A binder at this site had to satisfy two kinds of chemistry at once, because the target's helices presented acidic and amide side chains alongside leucine, valine and aromatic ones. Covering the nonpolar surface risked taking water away from polar groups, which would then need new partners. The target was a HEAT repeat domain-containing protein from Planctomycetales, and the binder was a nanobody.

Target sequence, possibly a single domain: MPTLDEIKDTLWLYSTHQQNPSQVDEAHAALNGFGDLVIDGLIWGLQHSNIDLKLLALQLLQENFDDAKRALPAVRALITDDEDRLVRVTAINTLNVMGDSSCDLIPLLSPRLESDDDFERFLAAANLWRSSRSEDAYVVLRRESAQEGSPLAVMADDFLKNS

Starting nanobody: QVQLVESGGGSVQAGGSLRLSCVASGDTDKIRATGWFRQAPGKEREGVAALDRRDGFSYYADSVKGRFTVSLDNAKNTVYLQMNSLKPEDTALYYCAAHRFSILDPLLARYWAYWGQGTQVTVSA

Here is the predicted structure of the unmutated complex.
Amino acid sequence: MPTLDEIKDTLWLYSTHQQNPSQVDEAHAALNGFGDLVIDGLIWGLQHSNIDLKLLALQLLQENFDDAKRALPAVRALITDDEDRLVRVTAINTLNVMGDSSCDLIPLLSPRLESDDDFERFLAAANLWRSSRSEDAYVVLRRESAQEGSPLAVMADDFLKNS
Amino acid sequence: QVQLVESGGGSVQAGGSLRLSCVASGDTDKIRATGWFRQAPGKEREGVAALDRRDGFSYYADSVKGRFTVSLDNAKNTVYLQMNSLKPEDTALYYCAAHRFSILDPLLARYWAYWGQGTQVTVSA
């Protein structure tokens, strides 16, 4: 049976060798074999100071591990002004993929509607529209859907029609 | 193991077109996203275009928007890069890449695990 320390070591190795296919494949296969403790390791990774480890933990949570929703409080904690932009945007996407749509997200995500980052704005708006029908989120989604050439325009239009 | 093989490179005059292909083989159900990167001599590798297989959406560098199109043929596990209105500045070694996760910043090379050997594109004035 794996220990939490073995899971942490595996996550660290994965995060530092992401361009090495054999290391990535081995580490990923090991994580799939760790059972319930993998979520504890992912929470540790989300709380770590290393950006690449945070990003890896967020991306792994999108793969529907059992009991993954237990990590949602740690994912939400990454959505702050002083966090790395890519970590923050990836955290918002991870909430969306995991289906986190609680009304408690309004104060957390509403400031992200003003972001200079197109993905951050869209992802926050998508969540807030689905979870609370936020009028500010609707305005963002409508504006994005009207922009010719925007990679997000089709996603925004589809989301408005099917949510 | 995932293997990526590019083809379709060559020499063309400015204003011309080329279509690159990238065939994926092996454990291709592990692939969530594919992308095209390029590296000119003495320069850093830069993202050109990417496609997220789950969402079907495409991403492009500003320098190629409107000229390049990425597309996917799922039945053949093949990603294409159609390059129109080619400029000498597009001369580079073009790499196909694949990624296991959803793309949020698809034009950054450091997170892509699977890479092809590259195919040369040369655009003469």

All structures and binding outcomes were predictions from modeled interfaces, not measurements. Residues were numbered sequentially along each chain rather than by an antibody scheme, and every mutation was in the binder.

The starting design, which served as the first lead, engaged the target mainly through CDR3. Its Phe101 and Leu104 provided nonpolar packing, while its Arg100 and Arg110 formed salt bridges with target Asp25 and Asp52, respectively. From CDR2, Phe57 rested on target Met155 and Tyr59 on target Phe119.

Against the starting design, the variant with Phe101 to Lys and Leu104 to Asp lost heavily on predicted affinity. Phe101 had packed among target Tyr14, Leu56, Gln59, Leu60 and Glu63, and Leu104 against target Leu86 and Thr90. No reliable complex emerged, probably because burying charge on these partly nonpolar patches was costly, although the mutations were not tested separately.

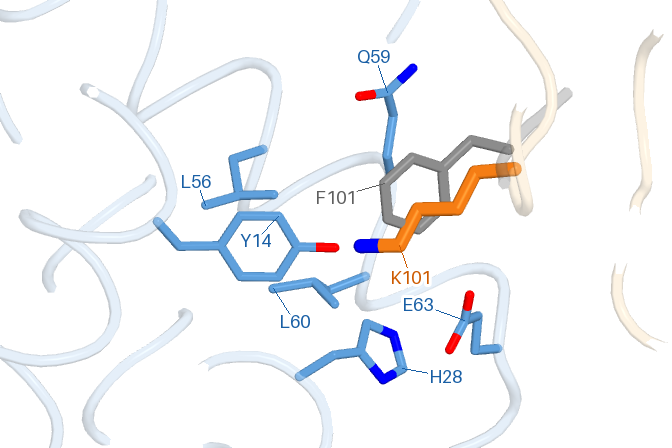
Phe101 to Lys, overlaid on the earlier pose near target Tyr14, Leu56 and Leu60, with the old side chain gray, the new one orange and target residues blue. The close-ups each come from a single predicted structure, whose polar contacts are dashed; a bond that most other predictions lack is treated as absent in the text.

Predicted binding after Phe101 to Leu was stronger. Leucine kept the packing on target Tyr14, Gln59, Leu60 and Glu63 and exchanged Leu56 for His28. Binder Ala113 and Tyr114 also gained packing on target Val24 and Asp25, respectively, suggesting that a smaller hydrophobe let the loop settle better. This variant became the current lead.

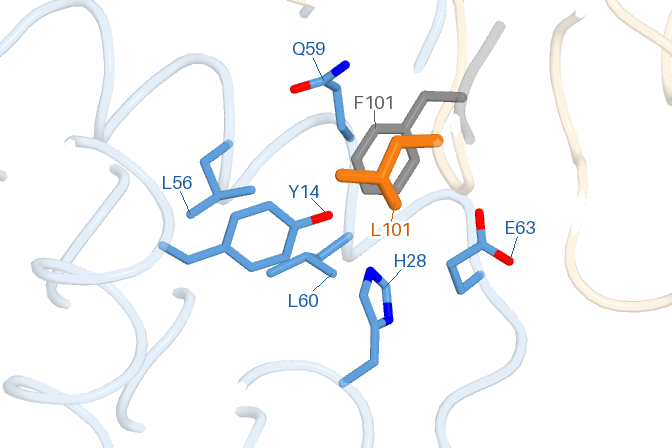
Phe101 to Leu among target Tyr14, His28, Leu56, Gln59, Leu60 and Glu63.

The variant combining Ala109 to Leu and Tyr114 to Ile, modeled against the target, showed a large loss in affinity. In the lead's CDR3, the Ala109 backbone hydrogen-bonded to target Gln19, while Tyr114 lay against target Pro21 and Asp25 and hydrogen-bonded to the latter. The variant could not be placed with confidence, perhaps because isoleucine lacked the hydroxyl or because leucine crowded position 109.

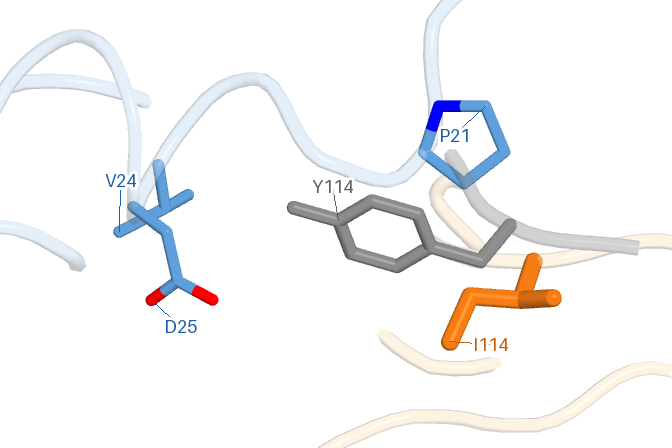
Tyr114 to Ile beside target Pro21, Val24 and Asp25.

The sequence containing His99 to Tyr was predicted to bind more loosely. This CDR3 histidine had only grazed target Tyr14 and Gln18, whereas tyrosine hydrogen-bonded to Gln18 and packed on it and target Val24. Other contacts appeared, including a salt bridge from binder Lys30 to target Asp25, but the packing gained with Leu101 disappeared. The larger ring may have made its own contacts at its neighbors' expense.

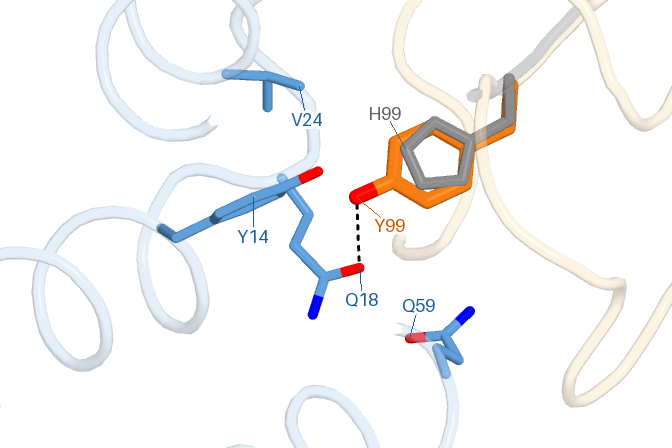
His99 to Tyr near target Tyr14, Gln18 and Val24.

Against the current lead, the Arg100 to Gln variant lost by a wide margin on computed affinity. Arginine had paired with target Asp25 and packed on target His28. Shorter and neutral, glutamine could not reproduce the salt bridge, a likely reason that no dependable binding mode was found.

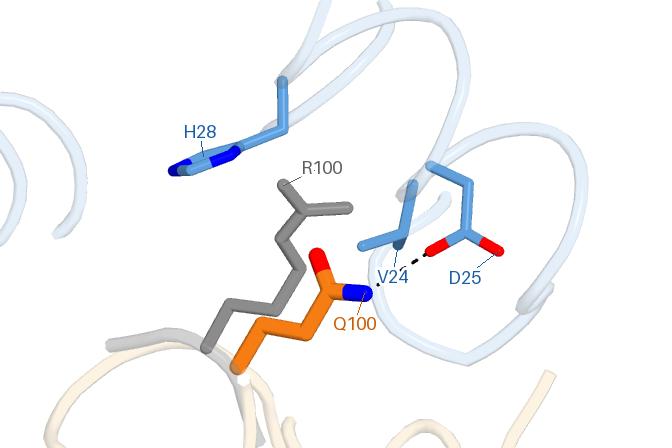
Arg100 to Gln with target Val24, Asp25 and His28.

Modeled binding after Phe57 to Tyr and Arg100 to Tyr was much weaker. In the lead, Phe57 packed on target Phe122 and Met155, and Arg100 supplied the charge opposite target Asp25. The variant's placement was uncertain. Removing that charge was a plausible cause, though the added hydroxyl at position 57 could also have contributed.

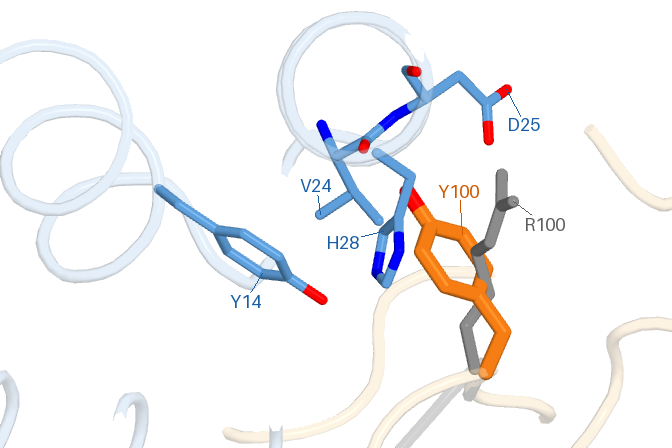
Arg100 to Tyr, overlaid on the earlier pose near target Asp25 and His28.

The variant with His99 to Ala and Trp112 to Tyr, both in CDR3, registered a gain in predicted affinity. Ala99 made no persistent target contact, and Tyr112, like the tryptophan, only brushed target Gln18 and Gln19. Binder Leu104 exchanged target Leu55 and Gln59 for Val89, and binder Ser102 lost its hydrogen bond to target Gln62. These shifts did not clearly explain the gain or assign it to either mutation. Both were carried forward in the new lead.

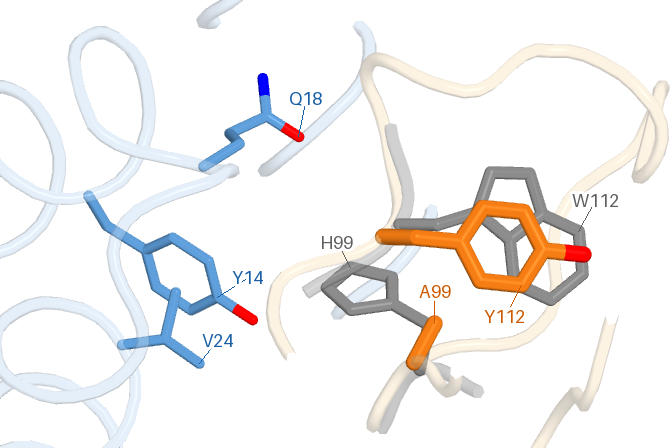
Trp112 to Tyr and His99 to Ala near target Tyr14, Gln18 and Val24.

The sequence containing Arg54 to Gln and Tyr114 to Leu was predicted to bind far more loosely. From CDR2, Arg54 had formed a salt bridge with target Glu63, packed on target Gln62 and hydrogen-bonded to its backbone. The variant lacked both that charge and the Tyr114 hydroxyl facing target Asp25, and either loss might explain the absence of a credible complex.

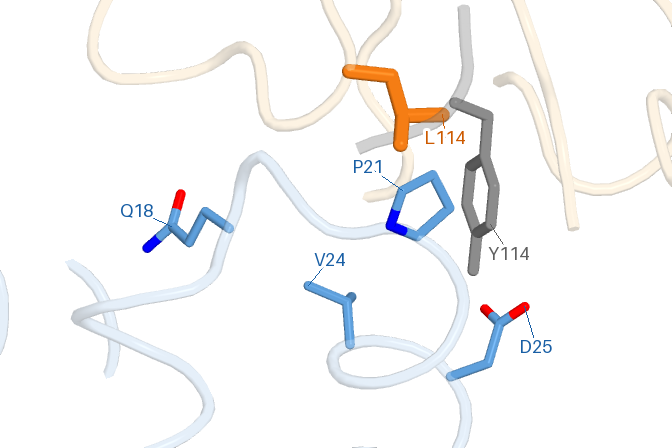
Tyr114 to Leu near target Gln18, Pro21, Val24 and Asp25.

Against the current lead, the Phe57 to Glu variant fell far behind on predicted affinity. The CDR2 ring had rested on target Met155, whose nonpolar side chain offered a carboxylate little compensation for lost water. That mismatch probably accounted for the lack of a well-defined pose.

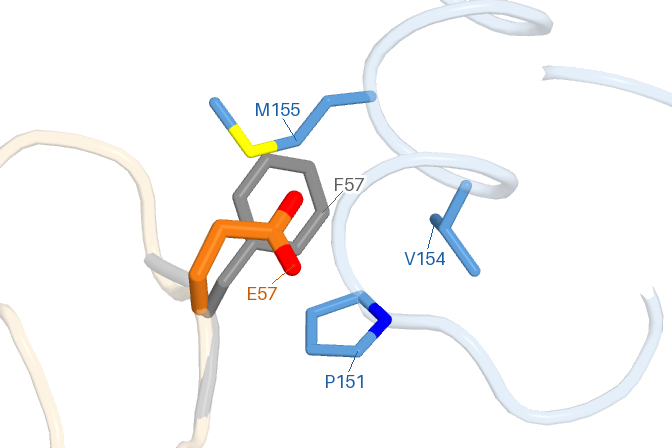
Phe57 to Glu, overlaid on the earlier pose beside target Pro151, Val154 and Met155.

Computed binding after Arg100 to Ser was much weaker, with no trustworthy docking geometry. Serine had neither the charge to pair with target Asp25 nor arginine's length for packing on target His28. As with glutamine, polarity alone appeared insufficient.

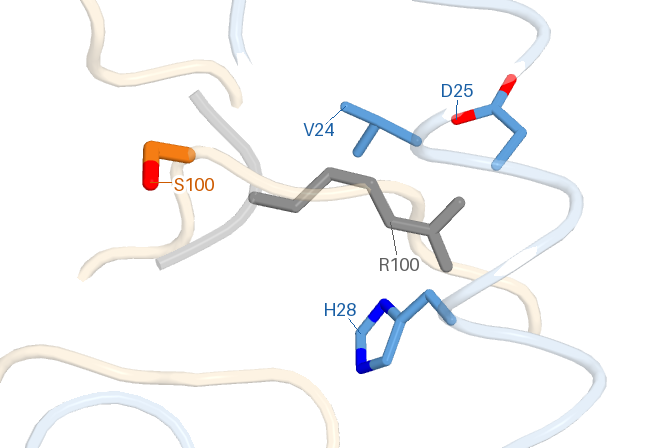
Arg100 to Ser with target Val24, Asp25 and His28.

The variant with Arg32 to Glu and Ser58 to Thr, modeled against the target, showed a large loss in affinity. Arg32 in CDR1 had formed a salt bridge with target Glu63, while Ser58 in CDR2 scarcely reached target Pro151. No convincing complex formed. Repulsion between carboxylates seemed the likelier cause, but the charge reversal was not isolated.

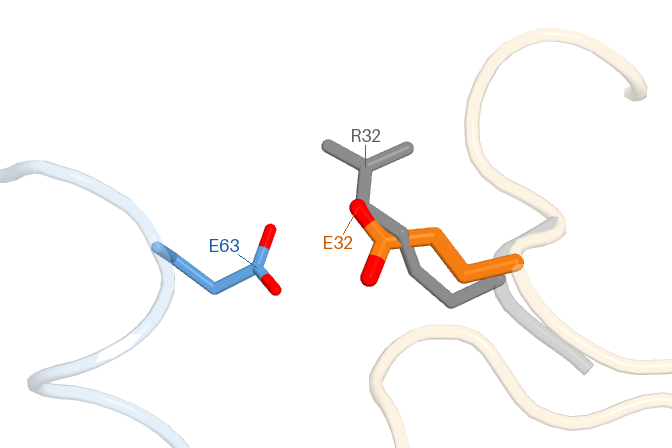
Arg32 to Glu, overlaid on the earlier pose near target Glu63.

The sequence containing Tyr111 to Asn and Tyr114 to Arg was expected to bind far more loosely. In CDR3, Tyr111 had packed on target Gln18, and Tyr114 on target Pro21 and Asp25. Although arginine could in principle pair with that aspartate, the pose was unresolved, suggesting that added charge did not make up for the missing rings.

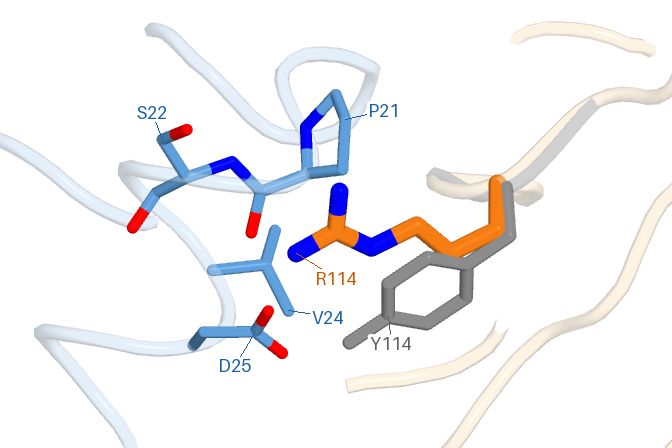
Tyr114 to Arg, overlaid on the earlier pose near target Pro21 and Asp25.

Against the current lead, the variant with Phe57 to Tyr and Arg100 to Lys lost heavily on predicted affinity and had no reliable placement. Lysine kept a positive charge but lacked the flat guanidinium group that may have suited target Asp25 and His28. Because Tyr57, which added a hydroxyl to the ring facing target Met155, was never tested alone, the loss could not be assigned to lysine.

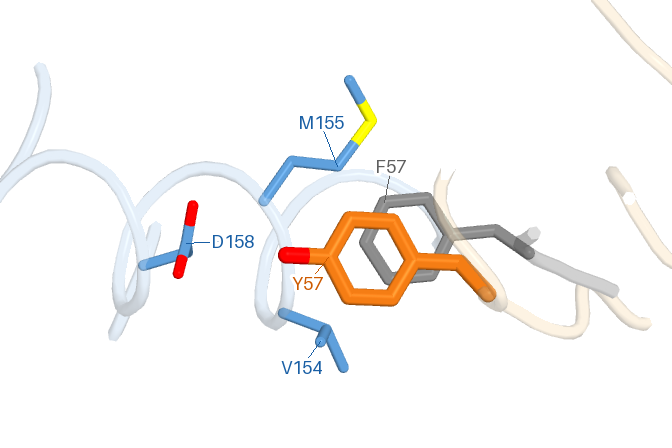
Phe57 to Tyr beside target Val154, Met155 and Asp158.

Predicted binding after Tyr114 to Leu alone was much weaker, and the complex was poorly defined. This mutation was therefore sufficient for a large loss even with binder Arg54 intact. An aliphatic side chain apparently could not replace a phenol that both covered target Pro21 and hydrogen-bonded to target Asp25.

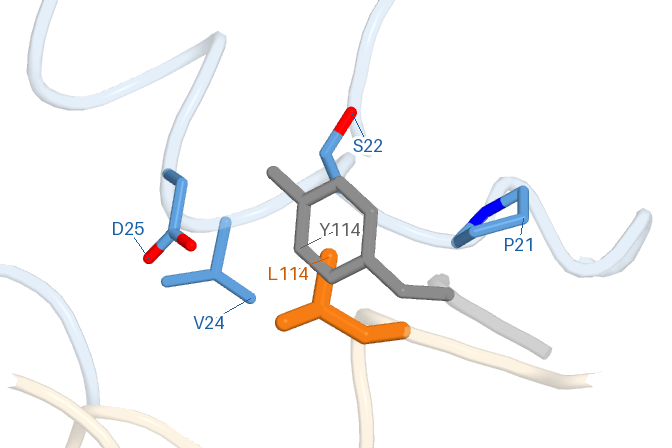
Tyr114 to Leu near target Pro21, Ser22, Val24 and Asp25.

The Arg54 to Gly variant, evaluated against the target, showed a loss in computed affinity. Glycine made no lasting contact, giving up the salt bridge to target Glu63 and the packing and hydrogen bond at target Gln62. The penalty was smaller than for replacing binder Arg100, suggesting a supporting role for this CDR2 arginine.

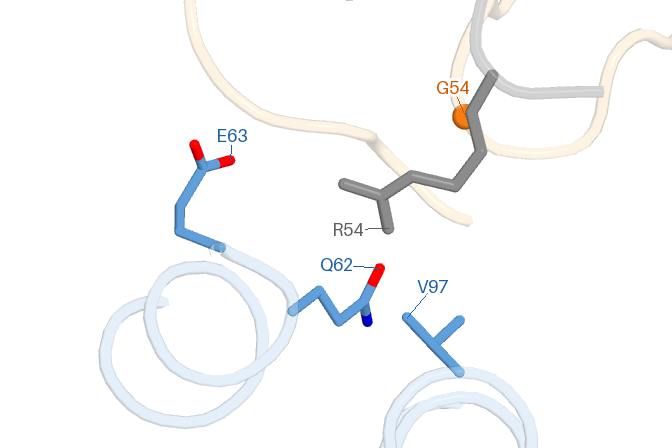
Arg54 to Gly with target Gln62, Glu63 and Val97.

The sequence containing Asp55 to Glu and Phe57 to Val, both in CDR2, was predicted to bind more loosely. Asp55 had made marginal contact with target Met155, and Glu55 held no steady contact. Val57 still packed on Met155 and also reached target Pro151. A small hydrophobe may have partly replaced the ring, but its effect could not be separated from that of Glu55.

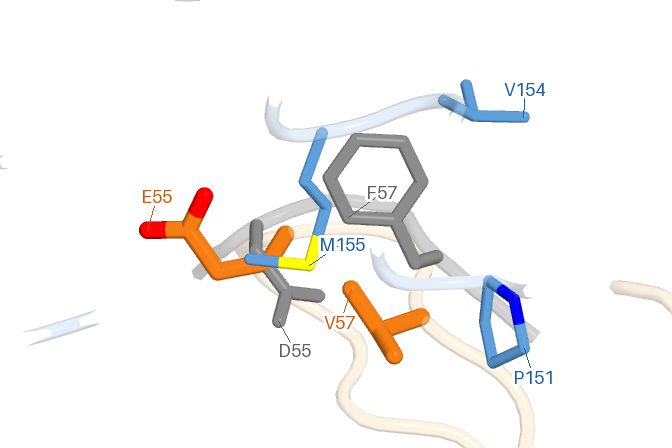
Phe57 to Val and Asp55 to Glu near target Pro151, Val154 and Met155.

Against the current lead, the variant with Tyr112 to Asn and Tyr114 to Arg lost greatly on modeled affinity and yielded no secure pose. Tyr112 had only skimmed target Gln18 and Gln19, so removing Tyr114 from target Pro21 and Asp25 was the more probable cause, consistent with the earlier replacements there.

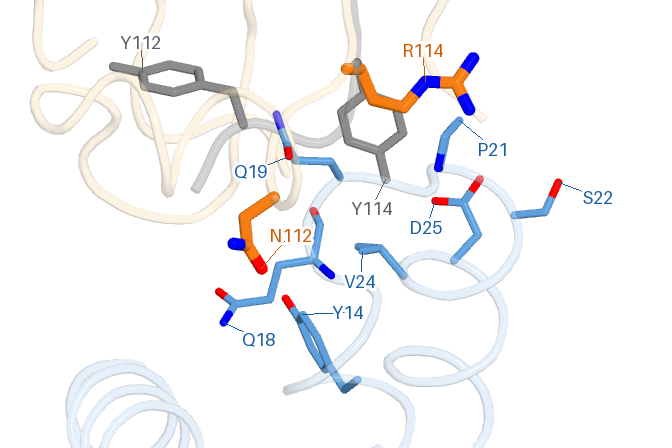
Tyr114 to Arg and Tyr112 to Asn, overlaid on the earlier pose near target Gln18, Gln19, Pro21 and Asp25.

Predicted binding after Ile103 to Thr and Arg110 to Lys, both in CDR3, was stronger. Threonine, like isoleucine, made only glancing contact with target Gln59, and lysine preserved the salt bridge to target Asp52. The contacts thus left the gain unexplained, and neither mutation could be credited alone. Both were retained.

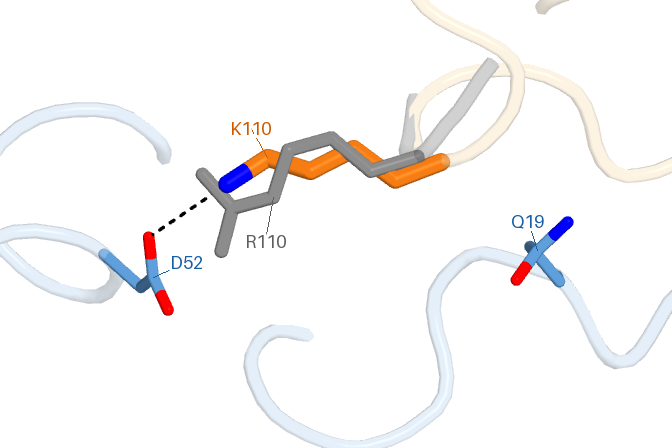
Arg110 to Lys with target Gln19 and Asp52.

This last variant was the best design overall and was predicted to bind far more strongly than the start. It carried His99 to Ala, Phe101 to Leu, Ile103 to Thr, Arg110 to Lys and Trp112 to Tyr.

Final nanobody: QVQLVESGGGSVQAGGSLRLSCVASGDTDKIRATGWFRQAPGKEREGVAALDRRDGFSYYADSVKGRFTVSLDNAKNTVYLQMNSLKPEDTALYYCAAARLSTLDPLLAKYYAYWGQGTQVTVSA

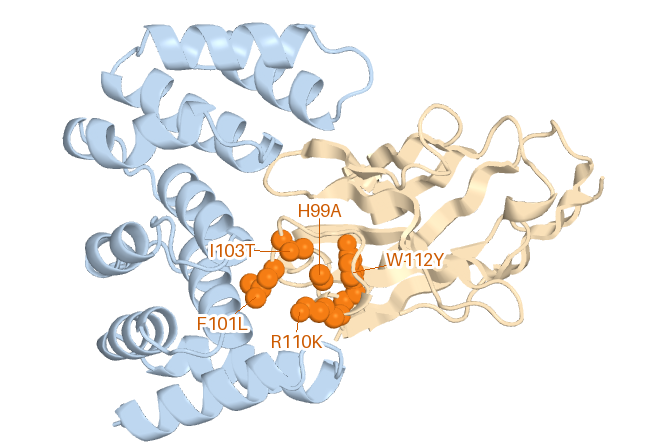
The final complex, with the target pale blue, the binder pale orange and side chains that differ from the start as orange spheres.

Overall, the predictions favored a binder whose CDR3 met target Asp25 with both Arg100 and Tyr114, since every variant replacing either fared much worse. They preferred leucine to phenylalanine at binder position 101, against target Tyr14, His28 and Leu60. The favored designs also kept Arg32 and Arg54 opposite target Glu63, a positive side chain at position 110 opposite target Asp52, Phe57 on target Met155 and Leu104 on target Thr90, although positions 32, 104 and 110 were changed only in pairs. Ala99 with Tyr112, and Thr103 with Lys110, were likewise supported only as combinations. The predictions argued against charge at the nonpolar packing positions, removal or reversal of the charges facing the target's acids, and a bulky tyrosine at binder position 99, even though it made new contacts.